Minibinder design against a Bacillales DUF309 domain-containing protein

The site on this DUF309 domain-containing protein from Bacillales posed a problem of mixed chemistry. Its largely helical surface placed glutamates, arginines and a lysine close to aromatic and aliphatic side chains, so a binder had to cover nonpolar surface while accommodating charges of both signs. All structures and binding outcomes described here were computed, and none was measured.

Target sequence: MGHSPSGYPPLYVDFLYYFNVKQDYYECHEVLEELWLEEGRERFYQGLLQVAVGLYHFQNGNVGGALKMMRGALDKLSNYPDPVWMGIDLCQVKRRTKEYLEKLEQFQAKPFSFYAFEIQVTDEELRKRVEQRGR

Starting binder, 73 residues: QRPLTREERRERARREIVQELREFLKEVRRNPPATEEEERARERRLNDLTDDVGVVEPFGSSTDELIERLAAE

The two are predicted to dock like this:
């Protein structure tokens, strides 16, 4: 896994920018797919991709697709037990995704509107790179 | 030999991932699970392979249609 002392993959920085700043879940998919393929189909990136694609599906009215993606995301991210991983609060990501999943499972009985959430970036260097990506 | 373009790498990866799923479905068809444990393991692997296809074909029902088509081969 990419715990390089020299930094984070540029595509990972791009993902966090699209997810947190732009809320552009289509672009999240594009950059994470490329990163996933470059990194030997690492499940961490696939899990994050599924979070973003789940939000994309729900945004577009596809509750079933969102449900499937959120389930897949939690399944994959469960293999990474550290609460902080790859410069982010992964515990927070899992919590937000689980909250979304629970609401989606009850959608027919208790419909709700799309809402975004932000991935908490804990590493200062990563946070700066994500902020600078937008400038 | 020249480096592949981004789209060429994506298409190659798609073909490889779809082929992995195809071979798995042929294996299951030829060697049905003998136990509940084997059945659960095969369901897990099917889910993993289906999720991988979903990365390269993310936005539609085409993955389900592909799985049904490959299962019928």
């Amino acid at each position: 896994m990419g715990h390089s002392p020299s930094g984070y993959p540029p595509l990972y920085v791009d993902f966090l920018y699209y997810f947190n700043v732009k809320q552009d879940y289509y672009e999240c998919h594009e950059v994470l797919e490329e990163l996933w393929l470059e990194e030997g189909r690492e499940r961490f990136y696939q899990g994050l991709l599924q979070v973003a694609v789940g939000l994309y599906h729900f945004q577009n009215g596809n509750v079933g697709g969102a449900l499937k993606m959120m389930r897949g995301a939690l399944d994959k991210l469960s293999n990474y037990p550290d609460p902080v991983w790859m410069g982010i609060d992964l515990c927070q990501v899992k919590r937000r995704t689980k909250e979304y999943l629970e609401k989606l499972e009850q959608f027919q009985a208790k419909p709700f509107s799309f809402y975004a959430f932000e991935i908490q970036v804990t590493d200062e260097e990563l946070r700066k790179r994500v902020e600078q990506r937008g400038r | 030999q020249r480096p592949l373009t981004r789209e060429e790498r994506r298409e190659r990866a798609r073909r490889e991932i779809v082929q992995e799923l195809r071979e798995f479905l042929k294996e299951v068809r030829r060697n049905p699970p003998a136990t509940e444990e084997e059945e659960r393991a095969r369901e897990r692997r099917l889910n993993d392979l289906t999720d991988d296809v979903g990365v390269v074909e993310p936005f539609g029902s085409s993955t389900d249609e592909l799985i049904e088509r490959l299962a019928a081969e």

In the starting model, the binder's first helix presented Arg6, Arg9 and Arg10 to an acidic patch formed by target Glu30, Glu33 and Glu34, while its Ile17 and Glu20 met target Arg41. The second helix placed Asp51 and Asp52 among basic target residues and Val55 beside target Trp36. The following loop laid Phe59 against a mostly aromatic patch of the target.

Binding after p.Glu20Gln/p.Val56Ala/p.Pro58Phe/p.Asp64Trp was predicted to be weaker than with the starting design. Binder Gln20 made a hydrogen bond to target Arg41 in place of a salt bridge, Ala56 only grazed target Glu33, and Trp64 found no lasting partner. Binder Phe58 reached target Tyr26, His29, Val53 and Tyr56, but Phe59 had already covered that patch in the starting model, so the extra ring may have added little. The backbone hydrogen bond between binder Asp51 and target Gln46 also disappeared. The mutant was set aside.

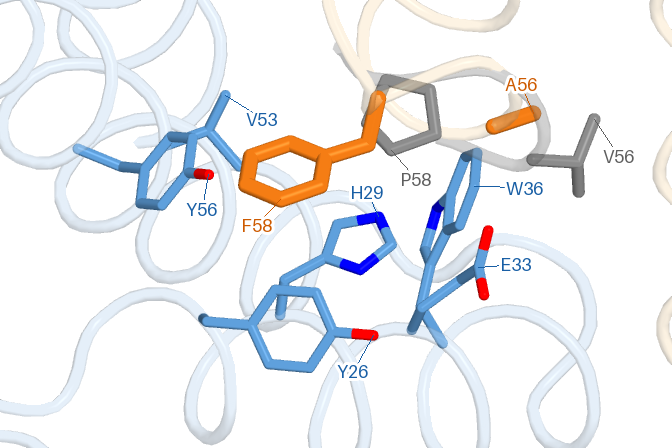
Binder p.Pro58Phe and p.Val56Ala with target Tyr26, His29, Glu33 and Trp36, showing old side chains in gray, new ones in orange and target residues in blue. Only one of the repeated predictions is pictured each time, with dashes for its possible hydrogen bonds; the text follows the consensus of the predictions, so the two can differ.

Bearing p.Arg6Asn/p.Asp51Gly/p.Asp52Gly/p.Pro58Tyr, the binder was predicted to bind far less strongly, and it adopted a different pose. The glycines gave up the aspartates' salt bridges to target Lys76, Arg41 and Arg43 and their hydrogen bonds to Gln46. Binder Asn6 moved to target Glu38, and Tyr58 had no stable contact. Removing these carboxylates while putting flexible glycines into a helix plausibly unseated the binder.

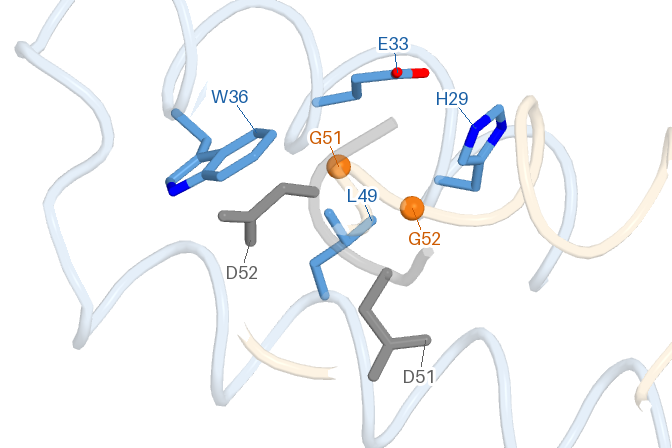
Binder p.Asp52Gly and p.Asp51Gly near target His29, Glu33, Trp36 and Leu49, with the old binder overlaid on the new pose.

For p.Arg6Gln, the prediction was essentially no effect, and the starting design remained the best so far. Binder Arg6 had formed salt bridges with target Glu30 and Glu34, whereas the neutral glutamine merely brushed Glu34. These bridges seemed dispensable, perhaps because binder Arg9 and Arg10 served the same glutamates.

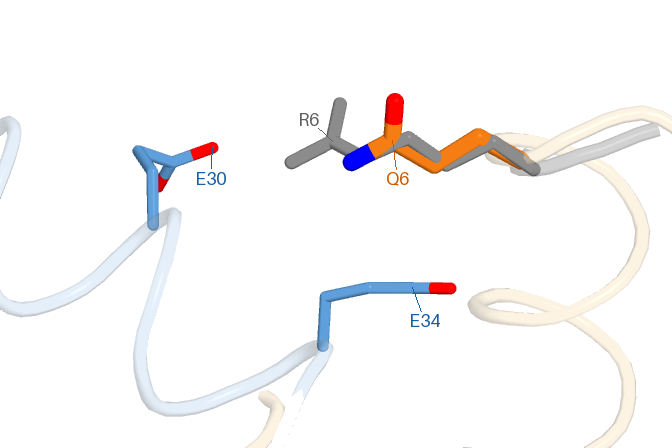
Binder p.Arg6Gln beside target Glu30 and Glu34.

When p.Leu66Ile was evaluated, the computed call was neutral. Neither side chain at this position in the binder's third helix kept contact with the target, and the mutation was not retained.

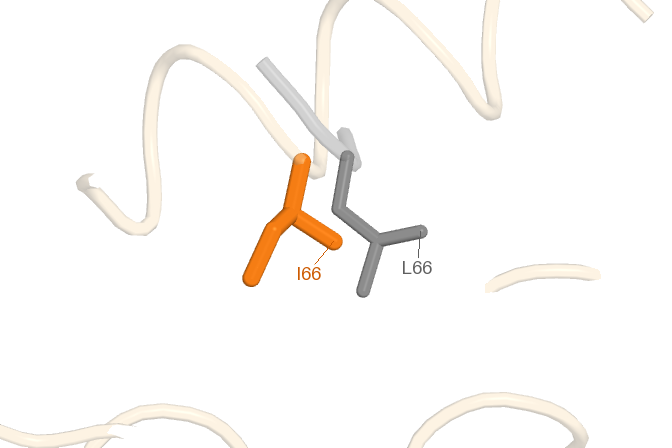
Binder p.Leu66Ile, with no target residue near enough to draw.

For the binder carrying p.Arg10Ala/p.Glu20Arg/p.Arg44Ala/p.Phe59Gln, predicted association was disfavored relative to the best design so far. The alanines removed salt bridges from binder position 10 to target Glu30 and Glu33, and from position 44 to target Asp75. Binder Arg20 put a positive charge next to target Arg41, which gained binder Glu16 as a partner but lost Asp52. Binder Gln59 hydrogen-bonded to target Glu30 and the Tyr26 backbone, yet no longer covered Val53 or Tyr56. Poorer charge pairing and less nonpolar burial could each have contributed.

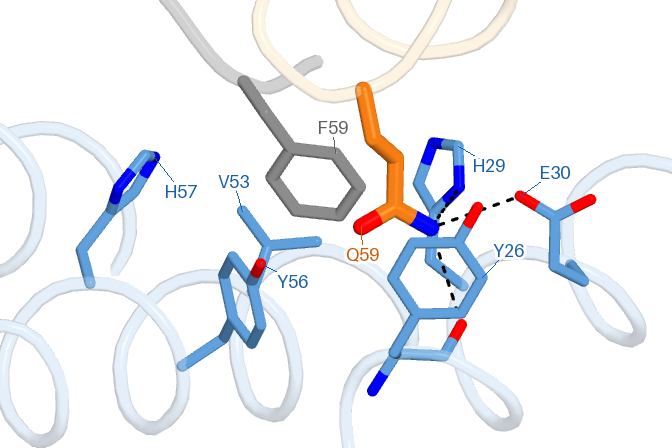
Binder p.Phe59Gln among target Tyr26, His29, Glu30, Val53 and Tyr56.

The predicted effect of p.Val55Tyr was strongly negative. Binder Val55 had nestled among target Glu33, Trp36, Gln46 and Leu49, with a backbone hydrogen bond to His29. Tyrosine reached target Gln50 and hydrogen-bonded to it, but lost His29 and Glu33. Elsewhere, binder Ile17 left target Trp36 and binder Asp51 lost its backbone bond to target Gln46. This single mutation suggested a pocket that fitted valine closely and could take a ring only by disturbing the surrounding interface.

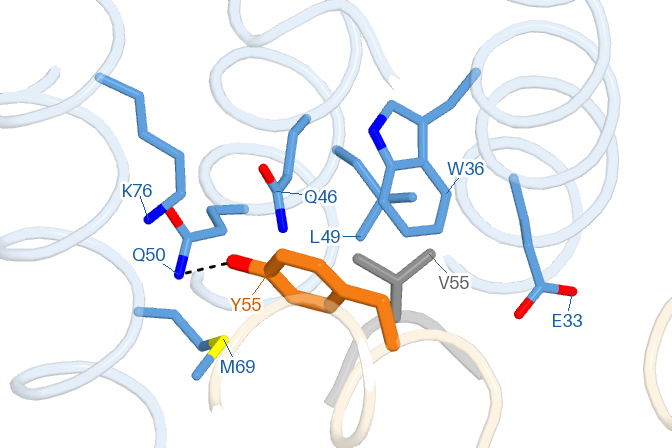
Binder p.Val55Tyr with target Glu33, Trp36, Gln46, Leu49 and Gln50.

Predicted binding after p.Arg6Lys/p.Glu20Gln/p.Asp48Trp/p.Val55Tyr was greatly reduced. The binder could not be placed reliably, so its new contacts could not be read. Tyr55 had been costly alone and may have been enough to explain this, leaving the effects of the other mutations unknown.

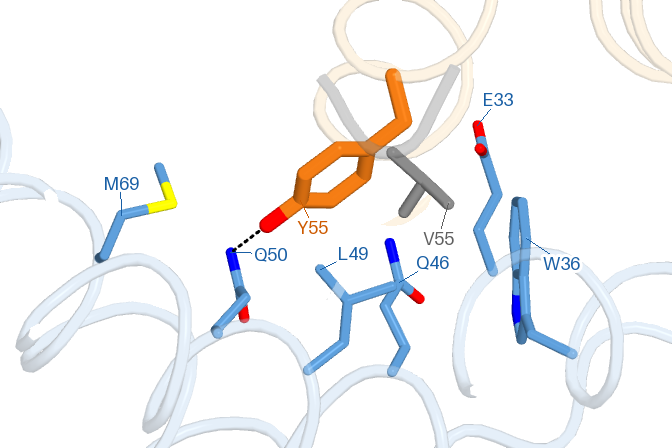
Binder p.Val55Tyr and target Glu33, Trp36, Gln46, Leu49 and Met69.

With p.Arg6His/p.Glu20Trp/p.Asp51Asn/p.Val55Phe, the binder was expected to bind much more weakly, and again no dependable pose emerged. Phenylalanine brought a ring to binder position 55 without tyrosine's hydroxyl, which was consistent with bulk being the difficulty. However, the binder also lost the carboxylates that had paired with target Arg41 and Lys76 from positions 20 and 51.

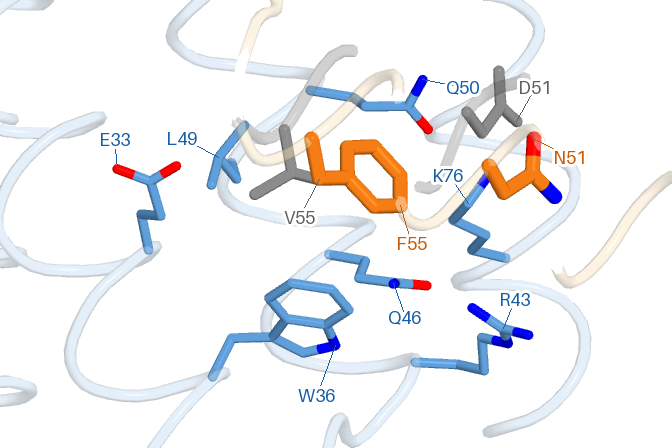
Binder p.Val55Phe and p.Asp51Asn with target Trp36, Gln46, Leu49 and Lys76.

The combination p.Ile17Trp/p.Glu20Thr/p.Asp51Tyr/p.Val55Leu was computed to be highly unfavorable. Its placement was too uncertain to interpret. Binder Ile17 and Val55 had both rested against target Trp36, so enlarging them together may have crowded that residue, while the acids at binder positions 20 and 51 were again removed. Leucine's own effect could not be separated from the rest.

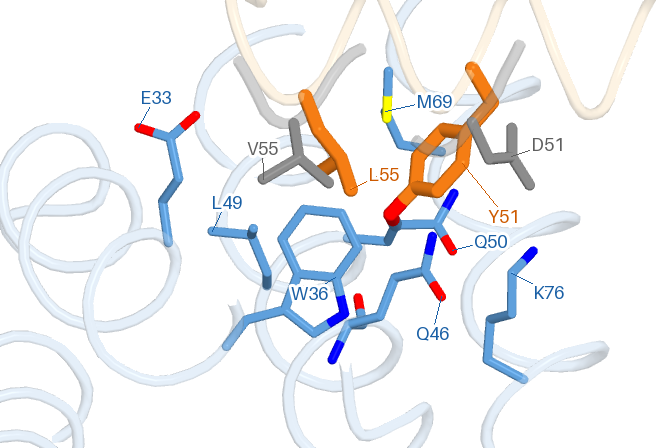
Binder p.Val55Leu and p.Asp51Tyr with target Trp36, Gln46, Leu49 and Lys76.

The computed call on p.Arg6Tyr/p.Arg10Glu/p.Ile17Tyr/p.Arg44Asn was also strongly unfavorable, with no trustworthy model of the complex. Binder Arg10 had bridged target Glu30 and Glu33, and a glutamate in its place would be expected to repel them. The accompanying changes stripped further positive charge from the binder and enlarged its residue beside target Trp36, so charge reversal was only one likely cause.

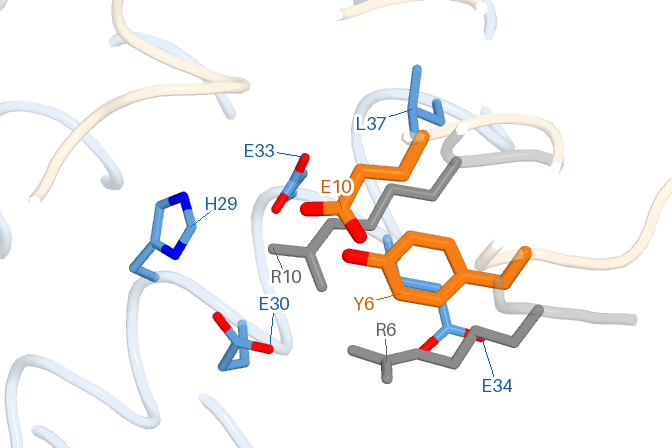
Binder p.Arg6Tyr and p.Arg10Glu with target Glu30, Glu33, Glu34 and Leu37.

For the binder carrying p.Arg6Lys/p.Glu20Tyr/p.Asp51Tyr/p.Pro58Arg, predicted association fell far below that of the best design so far, which was still the starting design. No pose could be assigned with confidence, even though binder Val55 was intact. Tyrosines could not reproduce the salt bridges to target Arg41 and Lys76, and arginine replaced a rigid loop proline that had leaned on target His29. Any of these changes might have mattered.

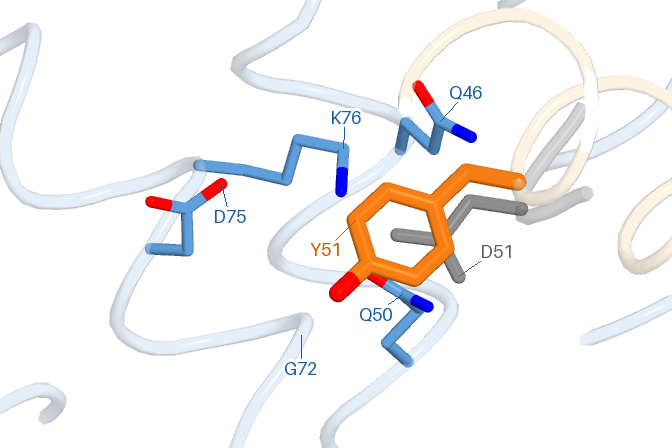
Binder p.Asp51Tyr with target Gln46, Gln50, Asp75 and Lys76.

The effect of p.Glu57Met on predicted binding was positive, and this mutant became the best design so far. Neither residue at this binder loop position had a persistent target contact. Binder Arg6 even lost its bridge to target Glu30, and Pro58 drew away from target His29. The contacts did not explain the gain, although removing a negative charge from a binder facing an acidic patch might have helped. Met57 was carried forward.

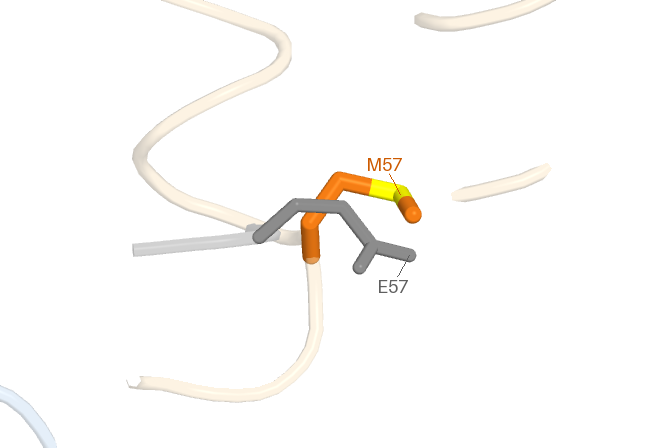
Binder p.Glu57Met, with no target residue within drawing distance.

On the Met57 background, predicted binding after p.Val56Asn was reduced. Binder Val56 had lightly touched target Glu33, Trp36 and Leu37, whereas asparagine made a hydrogen bond to Glu33. An exposed hydrogen bond competes with water, and this one apparently did not repay the loss of a nonpolar side chain near Trp36 and Leu37. Valine was kept.

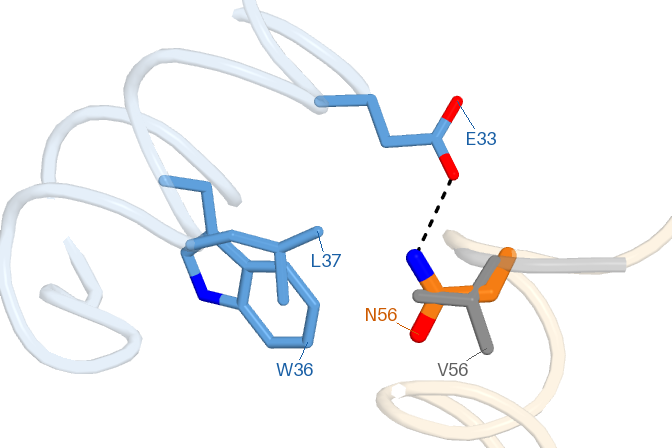
Binder p.Val56Asn next to target Glu33, Trp36 and Leu37.

Bearing p.Arg6Phe/p.Arg9Met/p.Asp48Asn/p.Asp52Thr, the binder was predicted to bind less strongly. Binder Phe6 and Met9 traded salt bridges to target Glu34 for packing around Leu37. Binder Asn48 relieved a close approach of like charges with target Asp75. Binder Thr52 stayed against target Trp36 but lost the aspartate's links to Arg41, Arg43 and Gln46, and packing by binder Ile17, Asp51 and Val55 thinned. The new nonpolar contacts seemed insufficient to offset these losses, and the mutant was dropped.

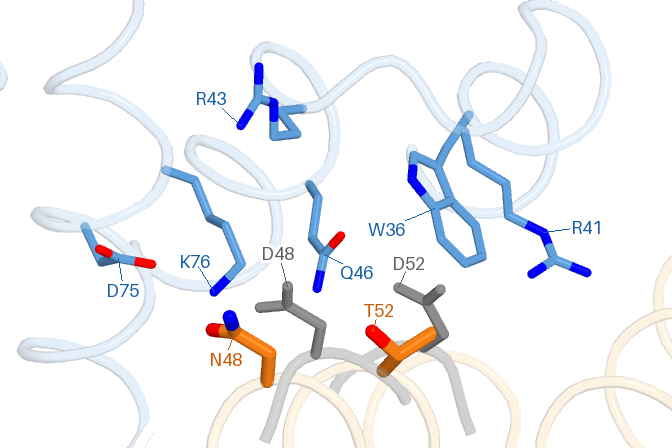
Binder p.Asp52Thr and p.Asp48Asn with target Trp36, Arg41, Arg43, Gln46 and Asp75.

For p.Ile67Val, the computation showed no appreciable effect. Shortening this side chain in the binder's third helix neither made nor broke a stable target contact, and isoleucine stayed.

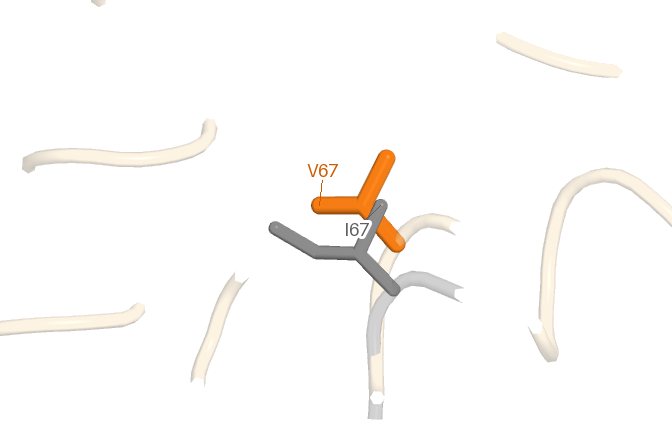
Binder p.Ile67Val, with no target residue close enough to show.

When p.Arg44Lys/p.Gly54Asp/p.Phe59Ile/p.Thr63Val was evaluated, the predicted call was favorable, making it the best design so far. Binder Ile59 kept target Tyr26, His29 and Tyr56 while giving up Val53, so an aromatic ring did not appear essential there. Binder Arg44 had already lost steady contact in the Met57 design, and Lys44 only skimmed target Asp75. Binder Asp54 grazed target Met69, and Val63 had no lasting contact. Replacing glycine may have steadied the second helix, but the contacts gave no clear explanation and no mutation could be credited alone. All four were carried forward with Met57.

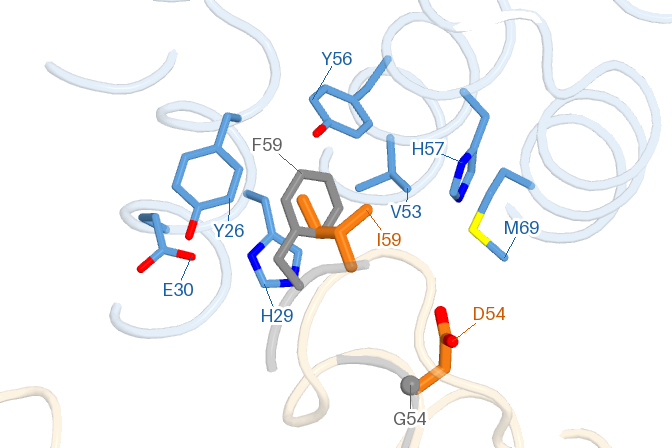
Binder p.Phe59Ile and p.Gly54Asp with target Tyr26, His29, Val53, Tyr56 and Met69.

For the binder carrying p.Asp48Gln/p.Asp51Asn/p.Asp52Glu/p.Val55Pro, predicted association was heavily disfavored relative to that design. Binder Asp48 had by then paired with target Arg43, a bridge that glutamine lost. Binder Asn51 held target Lys76 by a hydrogen bond instead of a salt bridge, and Glu52 kept target Arg41 but left Trp36 and Gln46. Binder Pro55 retained target Trp36 and Gln46 while losing His29, Glu33 and Leu49. Proline may have distorted the helix and, like the larger replacements, failed to match valine's shape.

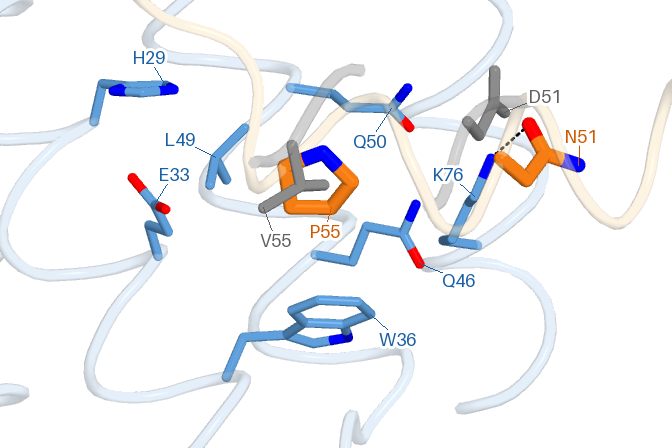
Binder p.Val55Pro and p.Asp51Asn with target His29, Trp36, Gln46, Leu49 and Lys76.

The predicted effect of p.Glu20Lys/p.Asp48Pro/p.Asp54Asn/p.Gly60Ala was negative. Binder Lys20, like Arg20 earlier, faced target Arg41 with a matching charge, and Arg41 again exchanged binder Asp52 for Glu16. Binder Pro48 gave up the bridge to target Arg43 and may have strained the second helix. Binder Asn54 sat more closely against target Met69, Ala60 brushed target Tyr56, and Ile59 reached target Val53, but these additions apparently did not compensate.

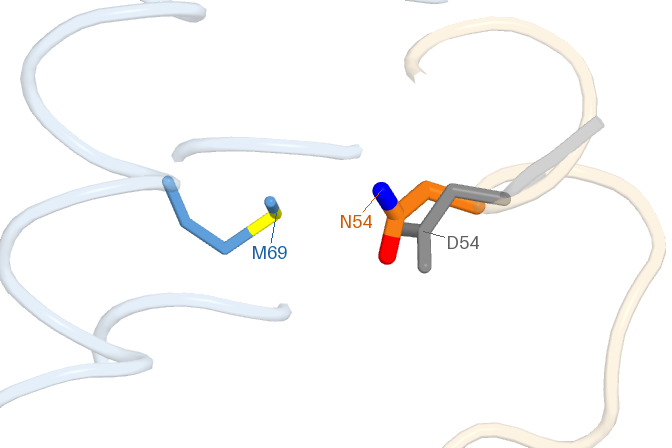
Binder p.Asp54Asn beside target Met69.

The best design overall was the starting binder with p.Arg44Lys/p.Gly54Asp/p.Glu57Met/p.Phe59Ile/p.Thr63Val. It was predicted to bind better than the start, and its interface was modelled with confidence.

Final binder: QRPLTREERRERARREIVQELREFLKEVRRNPPATEEEERAREKRLNDLTDDVDVVMPIGSSVDELIERLAAE

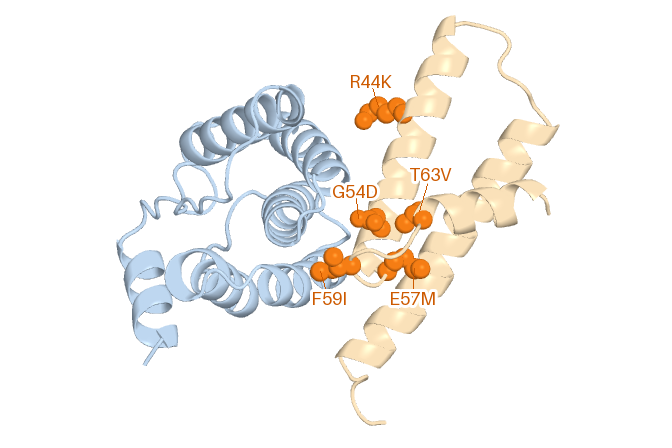
The final complex, with the target in pale blue, the binder in pale orange and the side chains that differ from the start as orange spheres.

The predictions favored a compact nonpolar center with complementary charges around it. The clearest preference was for valine at binder position 55, against target Trp36, Gln46 and Leu49. Every mutant that replaced it fared far worse, although only tyrosine was tried alone. Valine was also preferred to asparagine at binder position 56. Binder Ala13 and Ile17 covered target Leu37 and Trp36 in the final model, and position 59 accepted phenylalanine or isoleucine against target Tyr26, His29 and Tyr56.

Around that center, the predictions favored arginines at binder positions 9 and 10 for the target's glutamates, and binder Glu20, Asp48, Asp51 and Asp52 for target Arg41, Arg43 and Lys76. This evidence came from contacts and combined mutations, so the value of each charge remained uncertain. Methionine was favored over glutamate at binder position 57 despite its lack of steady contact, while positions 6, 66 and 67 tolerated the single changes tried. The features to avoid, according to the predictions, were rings at binder position 55, positive charge facing target Arg41, negative charge facing target Glu30 and Glu33, and new glycines or prolines in the binder's second helix.